Editing a minibinder against the sulfur carrier protein ThiS

The target was the sulfur carrier protein ThiS from Campylobacterota.

Target sequence: MIEIIVNGERKSVPHGLNVKEVVEALEYKGKGYCLAVNGTFVAIATYETTIVNDNDSLEILAPVQGG

Starting binder sequence: PSHEEVIKKLERLLNAVKNGADEKESFKELLKVMEIVIEVLEGKRSRRTVEKLYRILKKLKGVASDDLIHIFNVLIEIVKQEMQ

All structures and outcomes here were predicted by computation, and none was checked by experiment.

1. The first mutant, with leucine in place of Ile78 in the binder's fourth helix, seemed to make no real difference to predicted binding. The isoleucine had rested on the target's Ala62 and Pro63, whereas the leucine lay against target Leu61. One hydrophobic contact was apparently traded for another of similar worth, and the starting design remained the running best.

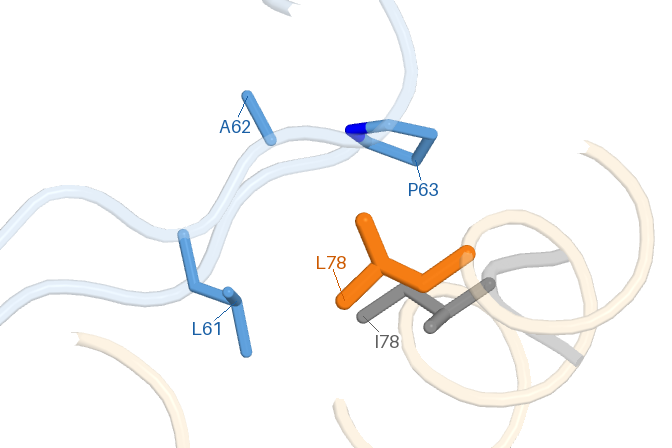
Leucine (orange) in place of Ile78 (gray), with the target's Leu61, Ala62 and Pro63 in blue. Each close-up shows one of several predicted models, with close polar atoms joined by dashes; a bond that most other predictions lack is treated as absent in the text.

2. When it came to lysine in place of Gln81, near the binder's C-terminus, modelled binding stayed about where it was. The glutamine had leaned on target Pro63 and hydrogen-bonded to the backbone of target Val64, while the lysine only grazed them. That bond therefore probably contributed little. The edit was not kept.

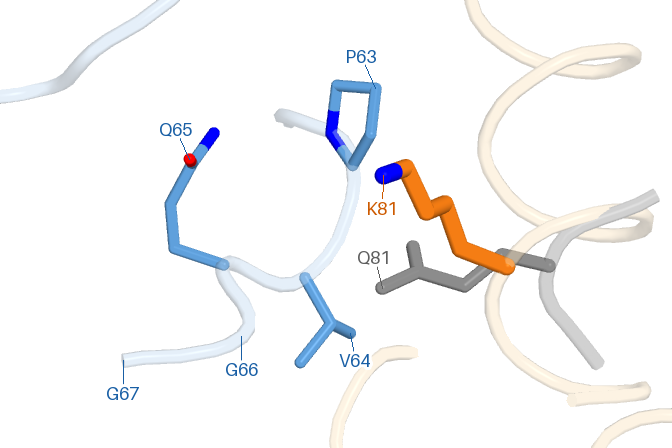
Lysine in place of Gln81, beside the target's tail from Pro63 to Gly67.

3. Against the running best, threonine in place of Val50, methionine in place of Leu57 and arginine in place of Lys59, all in the third helix, were predicted to make a poorer binder. Arg59 gained a hydrogen bond to the backbone of target Asn38, but Met57 gave up the leucine's contact with target Phe41, and binder Lys52 lost its salt bridge to target Glu59. The losses may have outweighed the gains, though no single edit could be blamed.

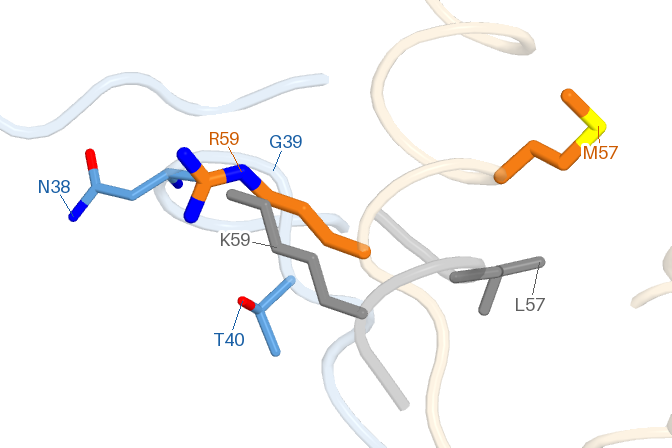
Arginine in place of Lys59 and methionine in place of Leu57, with the binders superimposed near target Asn38, Gly39 and Thr40.

4. Alanine in place of Ser46, phenylalanine in place of His70 and leucine in place of Ile71 together seemed to hurt predicted binding. Phe70 still met the target's Tyr33 and Ile44, but its ring could not make the histidine's hydrogen bond to the Tyr33 backbone. Leu71 touched target Leu35 instead of Cys34 and Phe41. Either change could have been costly.

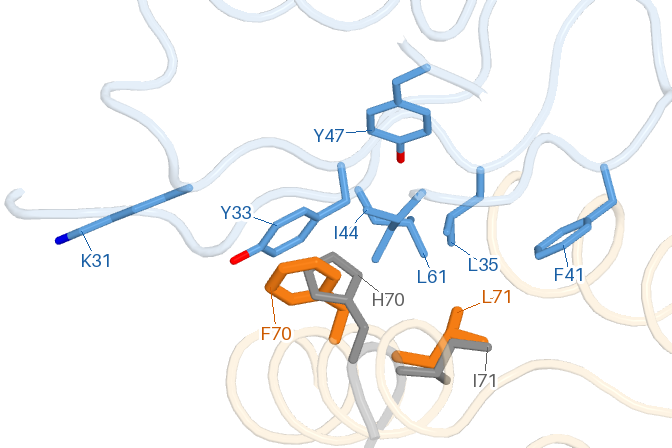
Phenylalanine in place of His70 and leucine in place of Ile71, among target Tyr33, Leu35, Phe41 and Ile44.

5. With asparagine in place of His70 alone, computed binding to the target got far better. This fourth-helix position kept its hydrogen bond to the backbone of target Tyr33 and its contact with target Ile44, but no longer pressed against Tyr33. A compact, neutral amide may satisfy that backbone more comfortably than a ring does. Binder Val50 also reached target Leu61, and binder Ile56 reached target Gly39, although both had done so in the first mutant without benefit. This mutant became the running best.

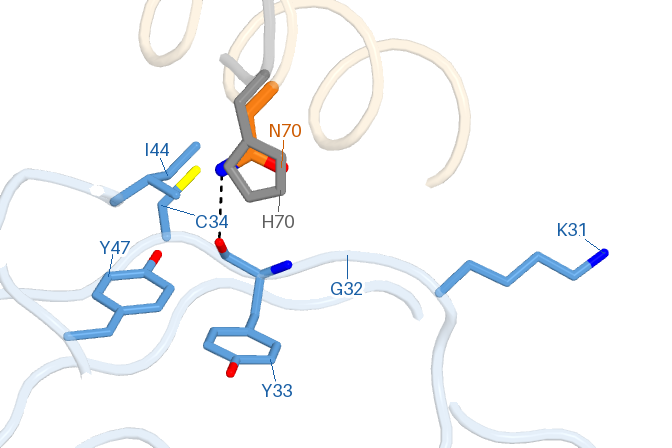
Asparagine in place of His70, with target Gly32, Tyr33, Cys34 and Ile44.

6. Compared with that design, tyrosine in place of Leu53, aspartate in place of Asn70 and isoleucine in place of Glu77 were predicted to leave a weaker binder. Tyr53 added the target's Leu35 and Leu61 to the leucine's contacts, and Ile77 stayed on target Pro63, but binder Ile71 came off target Phe41. Asp70 lost the bond to the target's Tyr33 backbone, as one would expect if that bond needs a donor, which a charged carboxylate lacks.

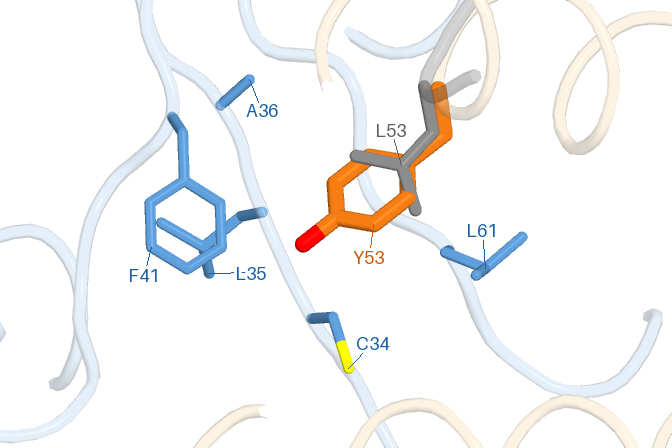
Tyrosine in place of Leu53, with target Cys34, Leu35, Ala36, Phe41 and Leu61.

7. Arginine in place of Glu51 appeared not to matter for modelled binding. Neither side chain made lasting contact with the target from this third-helix position, which probably explains why even a charge reversal was tolerated. The running best stayed as it was.

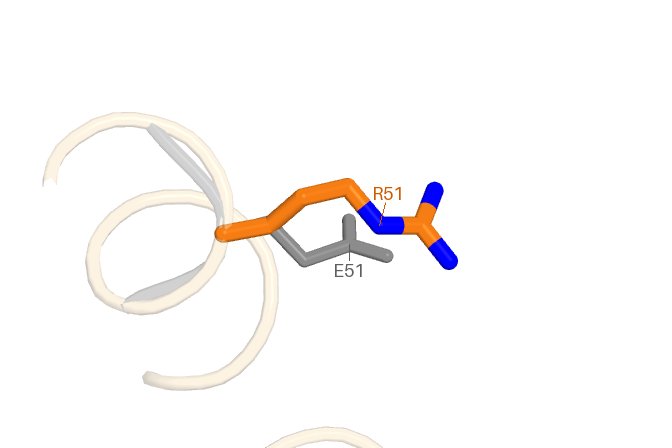
Arginine in place of Glu51, with no target residue near enough to draw.

8. As for arginine in place of Leu53, leucine in place of Asp67 and glutamine in place of Asn70, predicted binding got far worse, and the binder shifted on the target. Arg53 left the hydrophobic patch at target Cys34 and Phe41 and bonded to the backbone of target Ala62. Leu67 could not reproduce the aspartate's hydrogen bond to the target's Ile44 backbone, and the longer Gln70 bonded to target Tyr47 instead of Tyr33. The damage could not be apportioned among them.

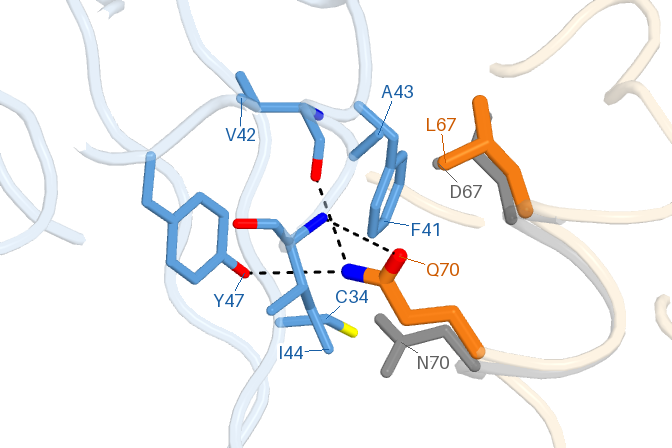
Glutamine in place of Asn70 and leucine in place of Asp67, with the binders superimposed near target Cys34, Phe41, Ile44 and Tyr47.

9. Against the running best, aspartate in place of Lys52 was predicted to give a poorer binder. The lysine had reached from the third helix to lie along target Glu59 and form a salt bridge with it. Aspartate put a negative charge beside that same carboxylate, presumably turning attraction into repulsion.

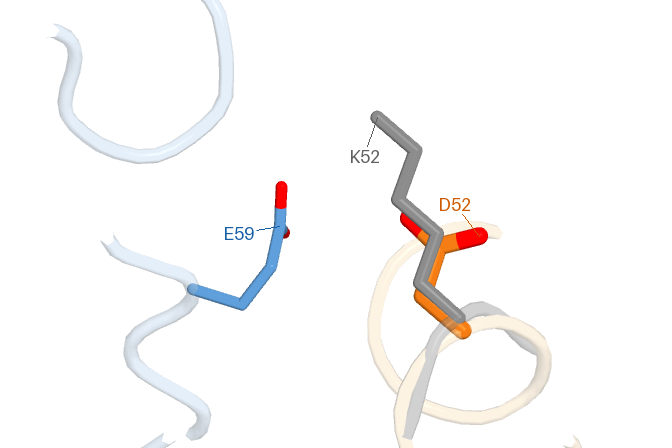
Aspartate in place of Lys52, beside target Glu59.

10. Glutamine in place of Leu57 seemed to hurt computed binding badly. The leucine had sat against target Phe41, whereas the polar glutamine found no stable partner. The third helix also rearranged its contacts, with binder Thr49 and Val50 leaving target Leu61. A new salt bridge from binder Arg48 to target Glu9 did not compensate, suggesting that the leucine's fit against the aromatic ring helped seat the helix.

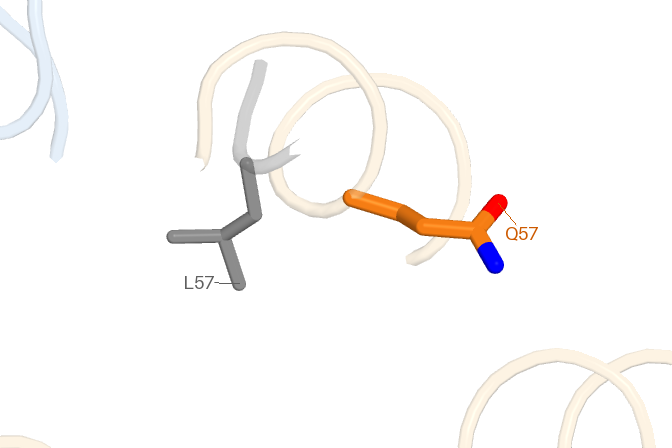
Glutamine in place of Leu57, with the binders superimposed and no target residue near enough to draw.

11. When it came to arginine in place of Glu51, isoleucine in place of Leu53 and threonine in place of Lys59, modelled binding got better. Leu53 had lain on the target's Cys34 and Phe41, and the β-branched isoleucine settled on its strand residues Leu35 and Leu61 instead. Binder positions 51 and 59 had no persistent target contact before or after. Repacking at 53 was thus a plausible cause, but it was never tested alone. All three edits were carried into the new running best.

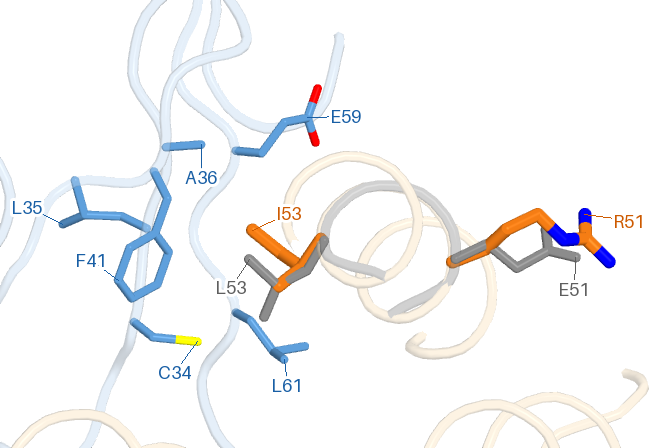
Isoleucine in place of Leu53 and arginine in place of Glu51, with target Cys34, Leu35, Phe41 and Leu61.

12. Relative to the running best, lysine in place of Asp67 was predicted to leave a far poorer binder. The aspartate, early in the fourth helix, had nestled against the target's Phe41, Ala43 and Ile44 and hydrogen-bonded to the Ile44 backbone. The mutant could not be placed reliably on the target at all. A backbone NH at the start of a helix favors an acceptor, a role that a long, positive lysine presumably could not fill.

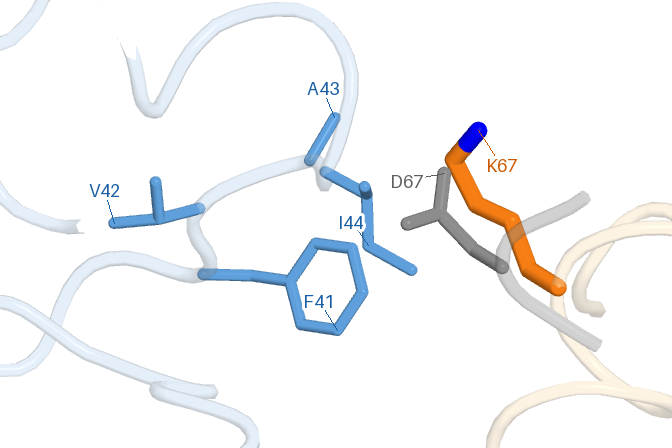
Lysine in place of Asp67, with target Phe41, Val42, Ala43 and Ile44.

13. Aspartate in place of Lys52, glutamine in place of Leu68 and glutamate in place of Gln81 appeared very damaging to predicted binding. No trustworthy arrangement of the complex emerged, so there were no new contacts to read. Asp52 had already been unfavorable alone. Leu68 had not engaged the target, but a polar residue there may have disturbed the binder's own packing.

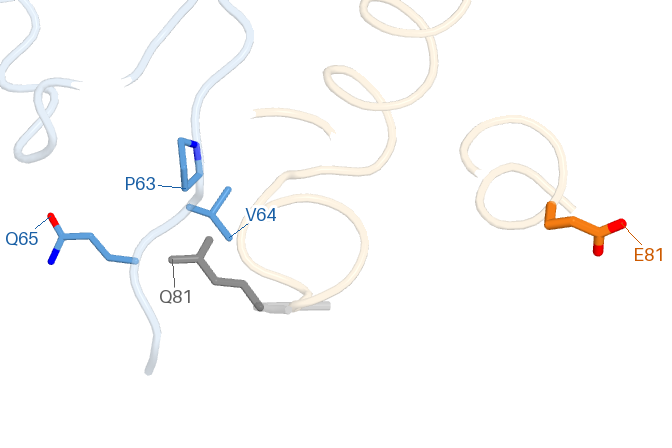
Glutamate in place of Gln81, overlaid on the running best's pose beside target Pro63, Val64 and Gln65.

14. With glycine in place of Arg45, in the loop before the binder's third helix, computed binding got far worse. Neither residue held a steady contact with the target, so local contacts did not explain the result. Farther along, binder Thr49 and Val50 lost target Leu61, and binder Lys52 moved its packing from target Glu59 to Asn7 and Leu61. A more flexible loop may have let the helix slip.

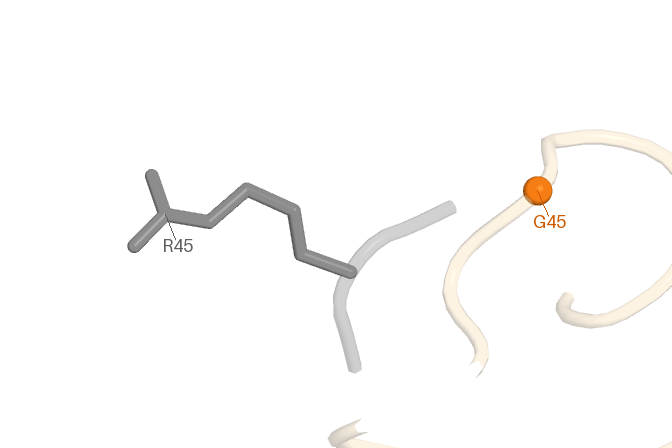
Glycine in place of Arg45, with the binders superimposed and no target residue within drawing range.

15. Against the running best, lysine in place of Arg48 was predicted to leave binding essentially unchanged. The arginine had hydrogen-bonded from the third helix to the backbone of target Asn7, and the shorter lysine kept the charge but lost the contact. That bond looked dispensable, and the edit was not carried forward.

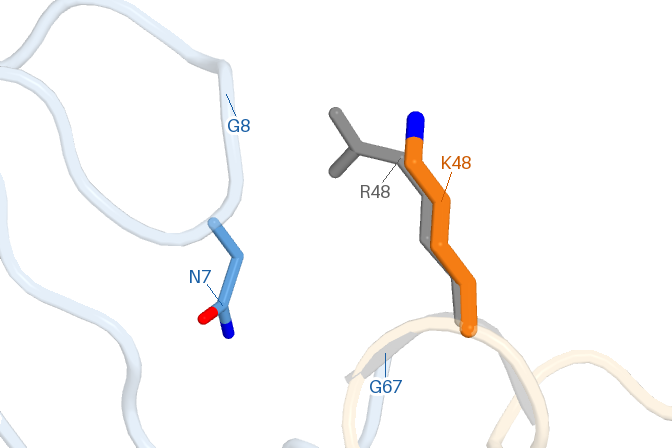
Lysine in place of Arg48, with target Asn7, Gly8 and Gly67.

16. Aspartate in place of Lys52, arginine in place of Gly62 and proline in place of Asp66 seemed to hurt modelled binding severely, leaving the binder's position on the target uncertain. The lysine that paired with target Glu59 was again gone. Binder Gly62 had made no lasting target contact and Asp66 had only brushed target Ile44, so any harm from those edits may have come through backbone geometry leading into the fourth helix.

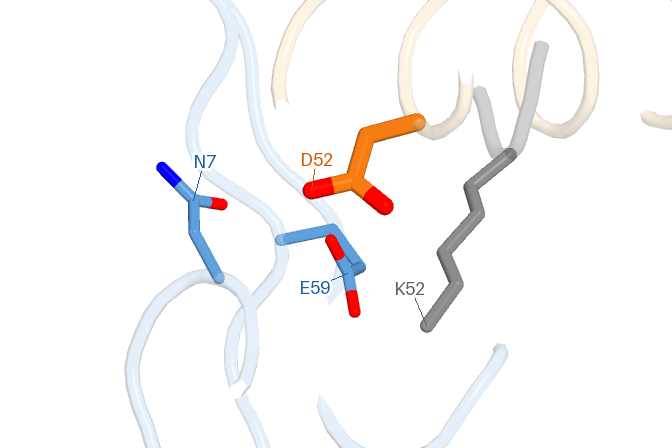
Aspartate in place of Lys52, overlaid on the running best's pose near target Asn7 and Glu59.

17. As for histidine in place of Asn70, which restored the starting residue, predicted binding got far worse. The ring lay against the target's Tyr33 and Ile44, this time without the backbone hydrogen bond, and neighboring binder Ile71 slid from target Cys34 and Phe41 onto Leu35. This mirrored the fifth mutant and strengthened the inference that the site prefers a small amide.

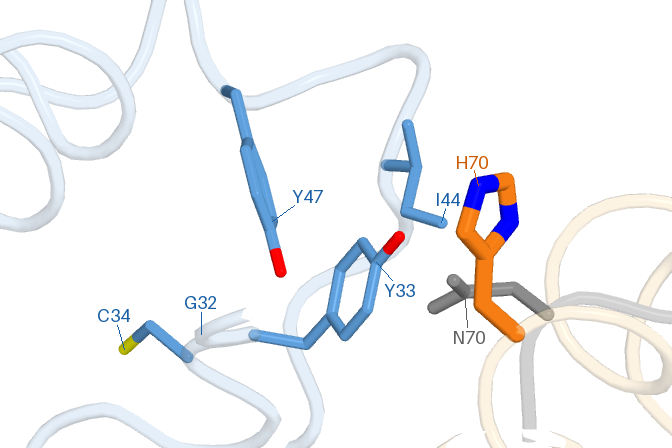
Histidine in place of Asn70, with target Tyr33, Cys34, Ile44 and Tyr47.

18. Set against the running best, alanine in place of Lys32, glycine in place of Arg45 and aspartate in place of Lys52 were predicted to make a poorer binder. Binder positions 32 and 45 stayed clear of the target, Asp52 again brought like charges together at target Glu59, and binder Ile53 lost target Leu35. The contacts did not explain why the penalty was milder than for Gly45 alone.

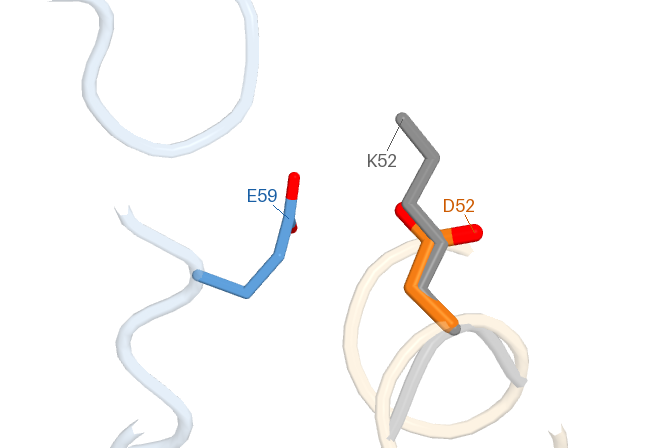
Aspartate in place of Lys52, next to target Glu59.

19. Isoleucine in place of Val50, glutamate in place of Asp67 and tyrosine in place of Ile78 seemed to weaken computed binding greatly. Yet Ile50 stayed on target Leu61, Glu67 kept the bond to the target's Ile44 backbone while losing Ala43, and Tyr78 added contact with target Pro63 and a bond to the target's Ala62 backbone. These contacts hardly accounted for the drop. Each edit enlarged a side chain, so crowding was one possibility.

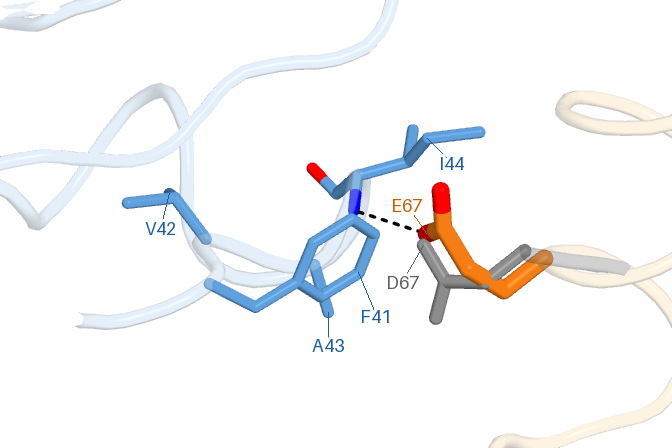
Glutamate in place of Asp67, with target Phe41, Val42, Ala43 and Ile44.

The best design overall was the eleventh mutant, predicted to bind far better than the start, with a confidently modelled interface. It carried arginine in place of Glu51, isoleucine in place of Leu53, threonine in place of Lys59 and asparagine in place of His70.

Final binder sequence: PSHEEVIKKLERLLNAVKNGADEKESFKELLKVMEIVIEVLEGKRSRRTVRKIYRILKTLKGVASDDLINIFNVLIEIVKQEMQ

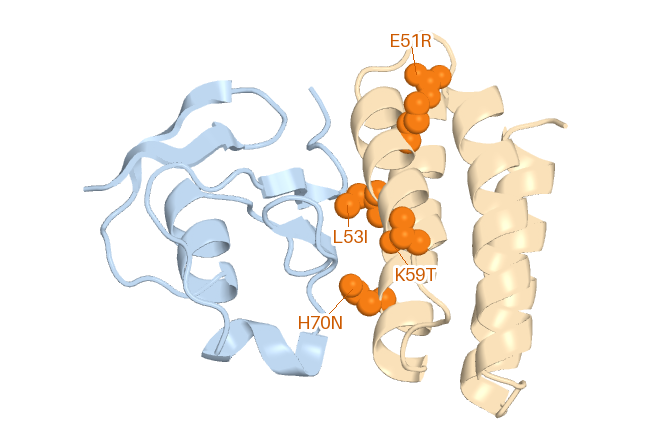
The whole final complex, with the target pale blue, the binder pale orange and the side chains that differ from the start as orange spheres.

Against this target, the predictions favored a closely fitted aliphatic surface built around the binder's third and fourth helices. Binder Ile56, Leu57, Leu60, Val63 and Ile71 surrounded target Phe41, while binder Thr49, Val50, Ile53, Val74 and Ile78 covered target Leu61. Around that surface they favored specific polar partners: the small neutral amide of Asn70 for the target's Tyr33 backbone, the short acceptor Asp67 for its Ile44 backbone, and the positive Lys52 for its Glu59. The outlying hydrogen bonds from binder Arg48 and Gln81 appeared to matter little.

Single edits to the binder argued against histidine at 70, lysine at 67, a negative charge at 52, a polar residue at 57 and glycine at 45, even though that loop position lay off the final interface. Combined edits cautioned, less firmly, against enlarging side chains that already fitted, since added contacts did not by themselves improve predicted binding.